The target was a halobacterial output domain-containing protein, possibly just one domain of it: MDRLFPATYSAGDPRSNVVENGTSHRIDDDETPVQVVVDAVATAENQDATSLSPIYNVVASDALNRLLADNQGDVEVSFTYHGYQVAASSAEVVLKPVE

The starting binder was a nanobody, numbered sequentially rather than by an antibody scheme: QVQLVESGGGLVQAGGSLRLSCGASGTIVSKNTMGWYRQASGKQRELVASILGGDITVYADSVKGRFTISRDNAKNTVYLQMNSLKPEDTAVYYCKAAEDFFSTGNVYWGQGTQVTVSS

Predicted complex (target, then binder):
């Protein structure tokens, strides 16, 4: 089974959708982008969020949240976290496995 | 003193490509957040793309998938590869350097390079 197109990639998170080569995770009004990134990766790895390496090792958490809030939702921030390519906007986080 | 010099602008047909370069003095590119902004006539200057430490990139939604920011620390240069250009990409493009992620220190701007995309 090719990890780029897993049949059950989003099965453990009812708030996610399978997209080409990854999953999309909505950011609700009561959540921050950092929160959703960590939770989405934890779900994808089938682990508790506390078991992941700290996200601040790859991106300043306040900076990510502020950047997306301050740009009226018209930007996308991309980085690598825990073996995933992460693309975050004000509305969603997209995870793709790093090839 | 820091100086940023943009180059690579010009006239191009829609669907075409350009690569902008921003040459900087010293080690500015390796030690700073670097970015490209644009200002169309009569509009406010807007973010196009930025590259931060740790290979973090930021793109305006209007250019994602078409534009790519990169840097070459050895040449102290930042690039903006612009593909699939549209008339609405017509603007003066400015290079920006900031000492930290949120520009709490010194901020430097280039003088700009014109990009014109004809239909």
């Amino acid at each position: 089974m090719d990890r780029l197109f897993p049949a059950t990639y989003s099965a453990g998170d009812p708030r996610s959708n399978v997209v080409e080569n990854g999953t999309s995770h909505r950011i609700d009004d009561d959540e921050t982008p950092v929160q959703v990134v960590v939770d989405a990766v934890a779900t994808a790895e089938n682990q508790d969020a506390t078991s992941l390496s700290p996200i601040y090792n790859v991106v300043a958490s306040d900076a990510l949240n502020r950047l997306l809030a301050d740009n009226q939702g018209d930007v996308e921030v991309s980085f690598t976290y825990h073996g995933y390519q992460v693309a975050a906007s004000s509305a969603e986080v997209v995870l793709k496995p790093v090839e | 003193q820091v100086q940023l010099v943009e180059s690579g602008g010009g006239l191009v047909q829609a669907g075409g490509s350009l690569r902008l370069s921003c040459g900087a003095s010293g080690t500015i590119v390796s030690k700073n957040t670097m970015g490209w902004y644009r200002q169309a006539s009569g509009k406010q200057r807007e973010l196009v793309a930025s590259i931060l430490g740790g290979d973090i990139t930021v793109y305006a939604d209007s250019v994602k998938g078409r534009f790519t920011i990169s840097r070459d620390n050895a040449k102290n240069t930042v690039y903006l590869q612009m593909n699939s250009l549209k008339p609405e990409d017509t603007a003066v493009y400015y290079c920006k350097a900031a000492e930290d992620f949120f520009s709490t220190g010194n901020v430097y701007w280039g003088q700009g390079t014109q990009v014109t995309v004809s239909s």

The site spanned the target's helical Ala63, Arg66 and Leu67, a strand from Val75 to Phe79, and loop residues Val59 and Asp74. The binder's CDR2 formed backbone hydrogen bonds with that strand, while two CDR3 phenylalanines rested on the helical part. In the binder's framework, Asp61 met target Asp74 and Val75, and Lys64 made a salt bridge with target Glu76.

All structures and binding effects here were predicted, and none was measured. Each mutant was built on the best binder so far, the parent, and its mutations were dropped unless it became the new parent.

## Mutant 1: positions 101 and 102

Phe101→Tyr and Phe102→Val changed both CDR3 rings, the first lying on target Leu67 and the second on target Ala63 and Arg66. Predicted binding was much weaker, with no reliable pose. A hydroxyl near a greasy leucine could have been costly, as could losing a ring's broad surface.

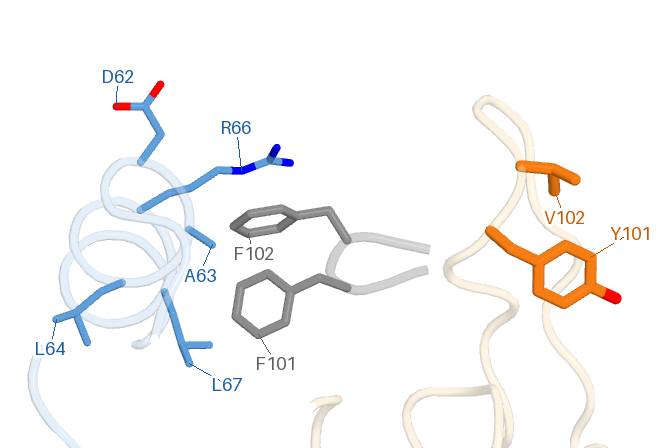
Phe101→Tyr and Phe102→Val on the parent's pose near target Ala63, Arg66 and Leu67, with old side chains gray, new ones orange and target residues blue. Throughout, dashed lines are the polar contacts of just the one model drawn; a bond that most other predictions lack is treated as absent in the text.

## Mutant 2: positions 102 and 104

Phe102→Tyr added a hydroxyl to the ring on target Ala63 and Arg66, while Thr104→Ile replaced a CDR3 residue without a steady contact. The pair made predicted binding far weaker and left the placement uncertain. Either might have disturbed the loop, and their effects could not be separated.

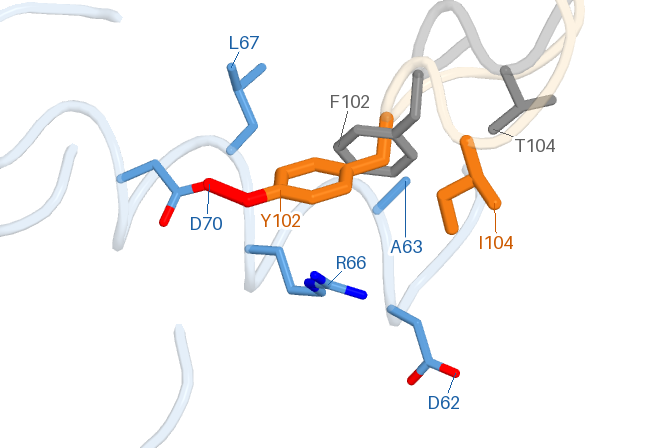
Phe102→Tyr and Thr104→Ile near target Ala63, Arg66, Leu67 and Asp70.

## Mutant 3: positions 55, 59 and 102

Phe102→Tyr returned with Asp55→Asn and Tyr59→Gly in CDR2. Asp55 had grazed target Ser78, and Tyr59's backbone had bonded to target Glu76. Predicted binding was essentially unchanged, so the parent stayed.

Tyr102 traded the old packing for a hydrogen bond to target Asp70, Asn55 brushed target Ser78 and Phe79, and binder Val58 lost target Val77. Gly59 kept the backbone bond, which needs no side chain. Gains and losses may have cancelled, and Tyr102 was evidently tolerable in this combination.

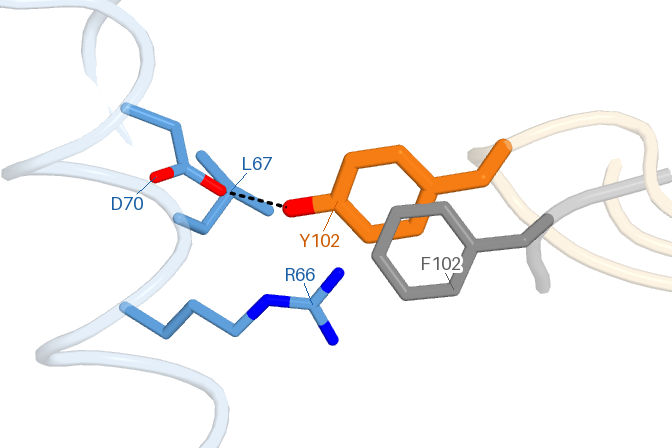
Phe102→Tyr near target Arg66, Leu67 and Asp70, with the parent laid onto the mutant's pose.

## Mutant 4: positions 55, 101 and 102

Asp55→Asn, at the fringe near target Ser78, came with Phe101→Val and Phe102→Met, which removed the rings covering target Ala63, Arg66 and Leu67. Binding was predicted to be much weaker, and no convincing complex emerged. Since Asn55 had been tolerated once, the lost rings were likelier causes: valine is short, and methionine lacks a flat face.

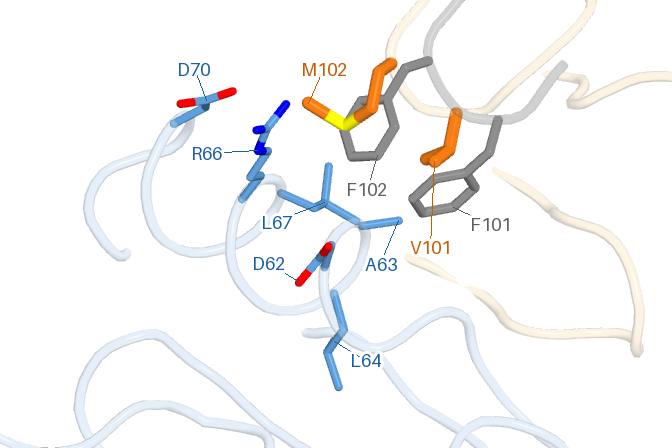
Phe101→Val and Phe102→Met near target Ala63, Arg66 and Leu67.

## Mutant 5: position 56

Ile56→His replaced the CDR2 side chain packed against target Val59. This alone weakened predicted binding sharply, leaving no dependable pose. Histidine's polar ring probably made a poor partner for a valine, which offers no side-chain hydrogen bonds.

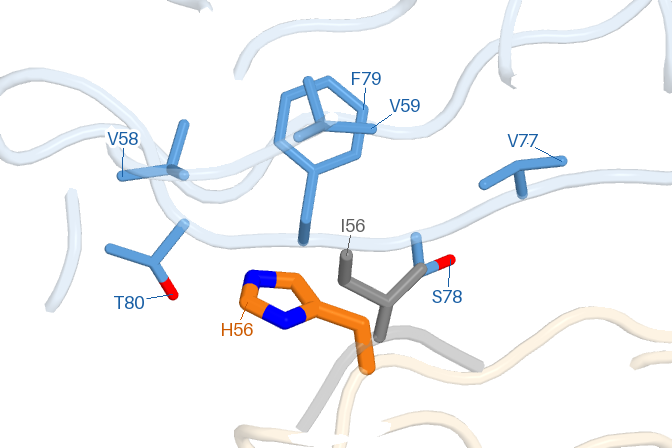
Ile56→His on the parent's pose, near target Val59 and Phe79.

## Mutant 6: positions 57 and 98

Thr57→Leu altered a CDR2 residue whose backbone bonded to target Ser78, and Ala98→Gly trimmed a CDR3 residue with no lasting contact. Predicted binding was stronger, making this the new parent. Leu57 kept the bond and Gly98 stayed off the target, so the contacts neither explained the gain nor showed which mutation produced it.

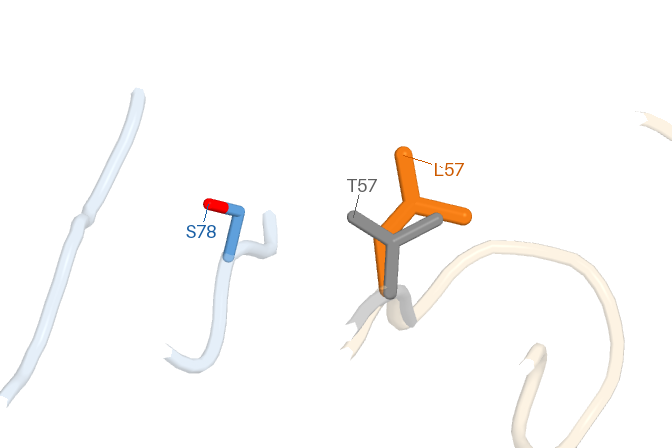
Thr57→Leu beside target Ser78.

## Mutant 7: positions 53, 56 and 99

Ile56→Pro revisited the contact with target Val59, alongside Gly53→Leu in CDR2 and Glu99→Pro in CDR3, where neither old residue steadily touched the target. The trio strengthened predicted binding and was carried forward.

Pro56 packed on both target Val59 and Phe79, although binder Val58 lost target Leu67. Leu53 and Pro99 made no stable contacts. Proline's nonpolar ring plausibly suited this patch better than histidine had, and the prolines may have stiffened their loops, but no single mutation could be credited.

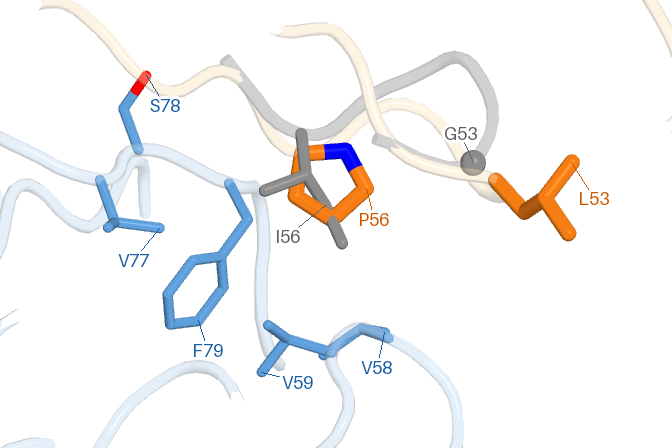
Ile56→Pro and Gly53→Leu, with target Val59, Val77 and Phe79.

## Mutant 8: position 106

Asn106→Gly removed a CDR3 side chain that had no regular contact with the target. Predicted binding grew stronger, and the mutation joined the parent. Gly106 made no steady contact either, but binder Val58 regained target Leu67. The effect was probably indirect, with glycine's backbone freedom perhaps letting the binder settle more snugly.

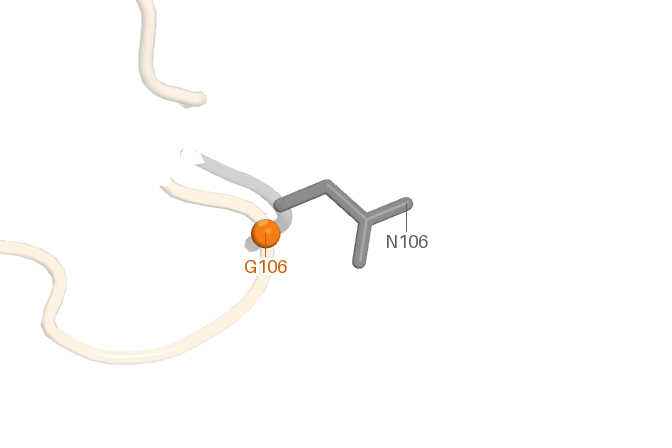
Asn106→Gly, with no target residue near enough to draw.

## Mutant 9: position 57

Leu57→Tyr put an aromatic ring on the residue backbone-bonded to target Ser78. The result was weaker predicted binding. The bond survived, as it had with threonine and leucine, so the contacts left this loss unexplained.

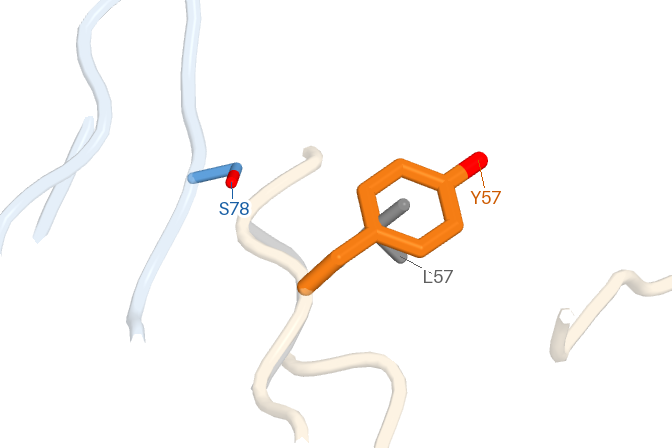
Leu57→Tyr beside target Ser78.

## Mutant 10: positions 58 and 102

Val58→Ala shortened the binder side chain nestled among target Leu67, Val75 and Val77. Phe102→Trp enlarged the ring on target Ala63 and Arg66, which by now also reached Leu67. Predicted binding became far weaker, without a trustworthy pose. Alanine may have left a gap, or tryptophan may have crowded the helix.

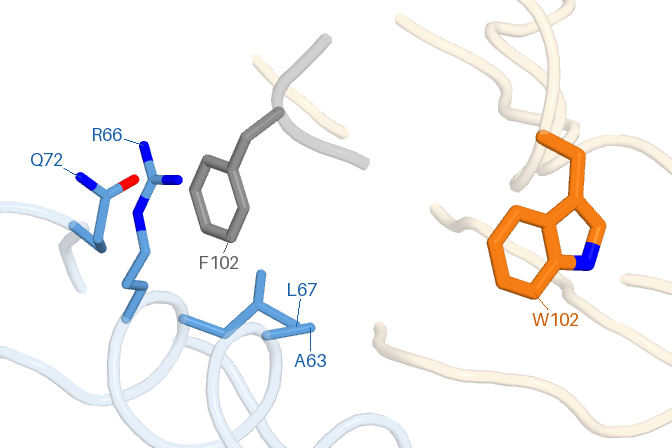
Phe102→Trp on the parent's pose, near target Ala63, Arg66 and Leu67.

## Mutant 11: positions 57, 59 and 102

Leu57→Ala and Tyr59→Trp changed the residues backbone-bonded to target Ser78 and Glu76, while Phe102→Tyr modified the helix contact. Much weaker binding was predicted, and the pose was unresolved. Alanine and tryptophan can both make those bonds, so altered side-chain fit at any of the three positions seemed a likelier cause.

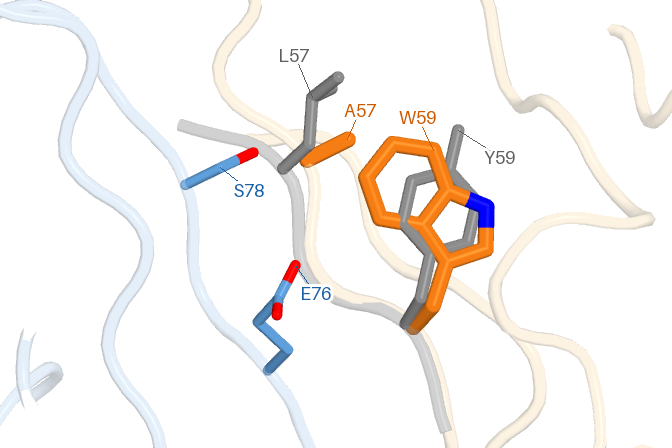
Leu57→Ala and Tyr59→Trp on the parent's pose, beside target Glu76 and Ser78.

## Mutant 12: positions 57, 58 and 59

Leu57→Glu, Val58→Ile and Tyr59→Gly rewrote the binder stretch lying along target Val75 to Ser78. Predicted binding weakened greatly, with no clear docking position. Gly59 had been tolerated once, which cast more suspicion on placing a negative charge by an acidic strand, or an extra carbon against target Leu67, Val75 and Val77.

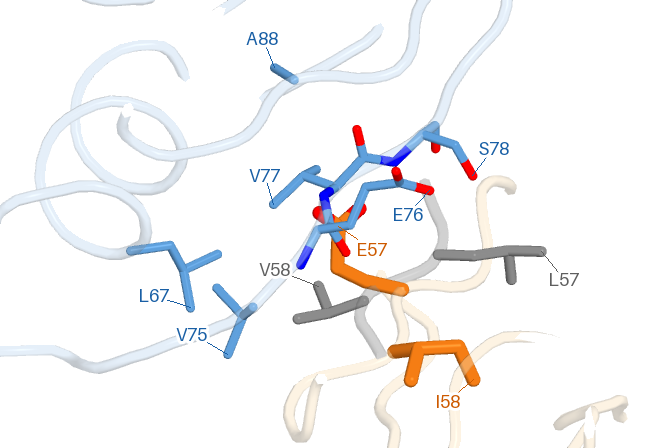
Leu57→Glu and Val58→Ile on the parent's pose, near target Leu67 and Val75 to Ser78.

## Mutant 13: positions 58, 101 and 102

Val58→Thr, Phe101→Trp and Phe102→Tyr changed three binder residues that all packed on target Leu67. Together they gave far weaker predicted binding and no credible pose. Each added a polar group, and two added bulk, which may have spoiled this hydrophobic cluster.

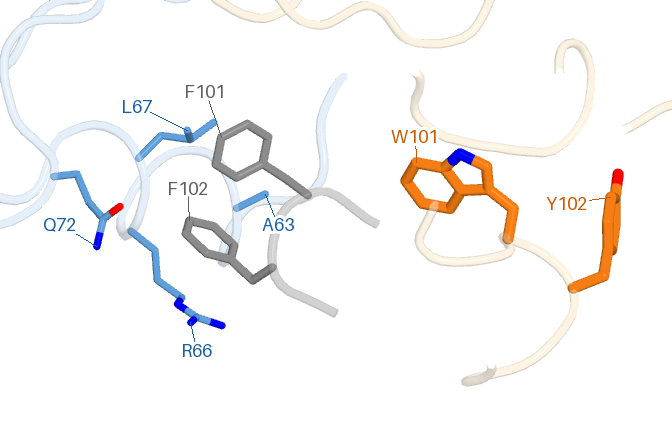
Phe101→Trp and Phe102→Tyr on the parent's pose, near target Ala63, Arg66 and Leu67.

## Mutant 14: positions 58, 101 and 102

Val58→Trp, Phe101→Tyr and Phe102→Trp enlarged the same three side chains around target Leu67. Binding was predicted to be much weaker, and the binder could not be placed reliably. Overcrowding was plausible, particularly with tryptophan in a valine's space.

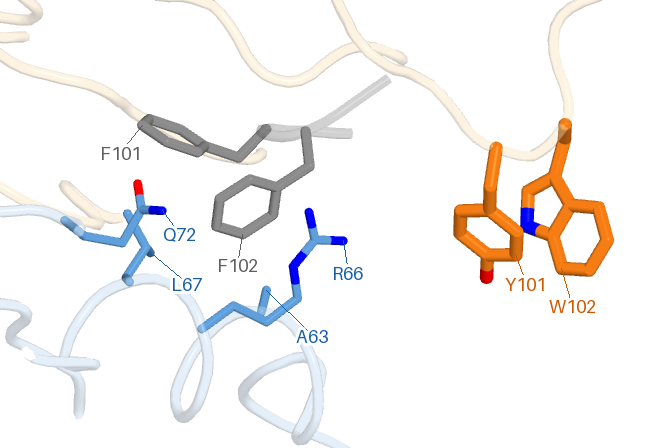
Phe101→Tyr and Phe102→Trp on the parent's pose, near target Ala63, Arg66 and Leu67.

## Mutant 15: positions 52, 58 and 101

Leu52→Lys charged a CDR2 residue that only skimmed target Leu67, while Val58→Ile and Phe101→Tyr altered two that packed on it. Predicted binding was far weaker, with no settled pose. A charge or hydroxyl beside the leucine could have been responsible, as could isoleucine's added bulk.

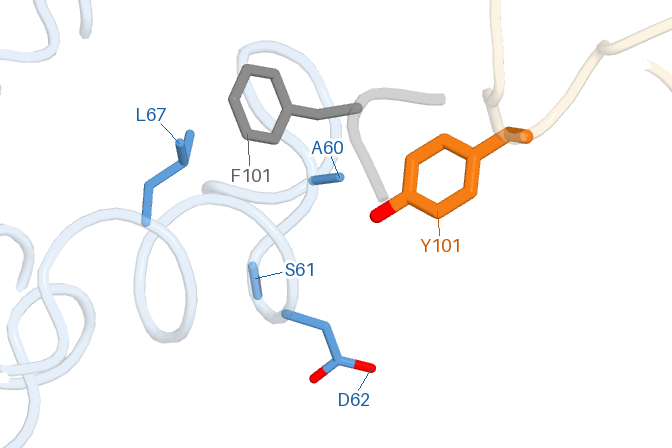
Phe101→Tyr on the parent's pose, near target Asp62 and Leu67.

## Mutant 16: positions 57 and 101

Leu57→Tyr, opposite target Ser78, was paired with Phe101→Tyr, on target Leu67. Predicted binding was much weaker, and no reliable complex formed. Tyr57 alone had cost less and kept its pose in the same parent, so the further loss pointed to Tyr101. Its hydroxyl probably fitted poorly in this nonpolar contact.

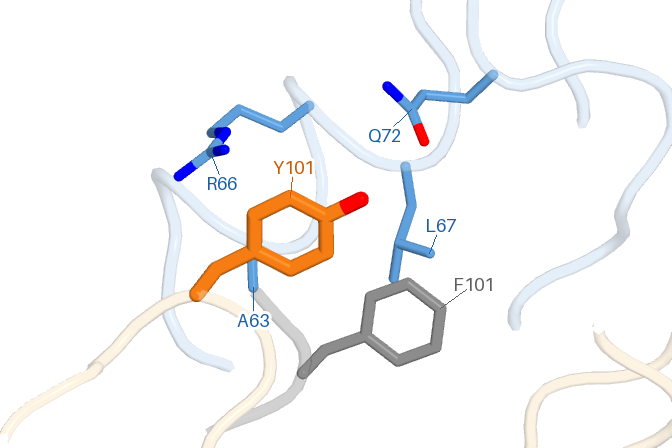
Phe101→Tyr on the parent's pose, near target Ala63, Arg66 and Leu67.

## Mutant 17: positions 57, 58 and 59

Leu57→Ile, Val58→Pro and Tyr59→Arg replaced the binder segment paired with target Glu76 and Ser78 and packed on target Leu67, Val75 and Val77. This left predicted binding far weaker and the pose undetermined. Proline tends to distort strands and may have broken the pairing, though it was not tested alone.

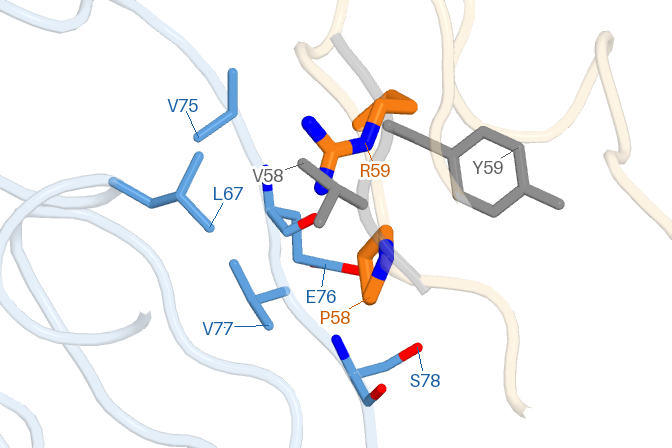
Val58→Pro and Tyr59→Arg on the parent's pose, near target Leu67 and Val75 to Ser78.

## The resulting design

Mutant 8 was best overall, with a confidently modelled interface and much stronger predicted binding than the start. It carried Gly53→Leu, Ile56→Pro, Thr57→Leu, Ala98→Gly, Glu99→Pro and Asn106→Gly.

Its sequence was: QVQLVESGGGLVQAGGSLRLSCGASGTIVSKNTMGWYRQASGKQRELVASILLGDPLVYADSVKGRFTISRDNAKNTVYLQMNSLKPEDTAVYYCKAGPDFFSTGGVYWGQGTQVTVSS

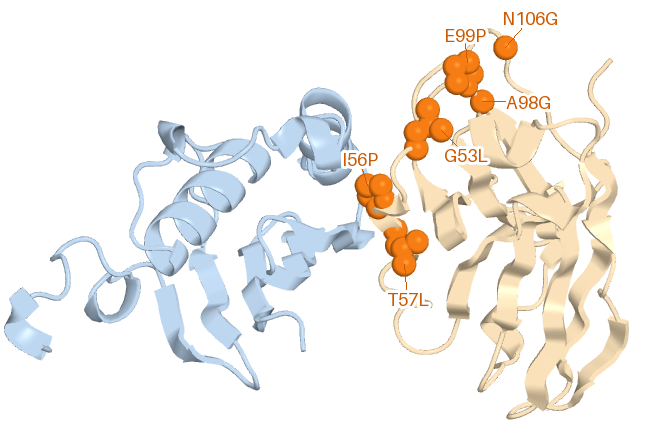
The final complex, with the target pale blue, the binder pale orange and side chains differing from the start as orange spheres.

## What this target wants

The predictions favored backbone pairing with the target's strand, flanked by closely fitted nonpolar side chains. Binder positions 57 and 59 supplied the bonds to target Ser78 and Glu76, with leucine preferred over tyrosine at 57. Position 56 favored a nonpolar residue against target Val59, with proline also reaching Phe79. Binder Asp61 and Lys64 kept their contacts but were never varied, and Asp61 sat close to the like-charged target Asp74.

Around target Leu67, the predictions favored binder Val58, Phe101 and Phe102. Every mutant altering 58 or 101 had far weaker predicted binding, although each carried other mutations, and 102 tolerated tyrosine in just one combination. Away from the contacts, Gly106 helped on its own.

The changes to avoid, by these predictions, were histidine at 56, tyrosine at 57 or 101 and, more tentatively, resizing or adding polarity to the cluster around target Leu67.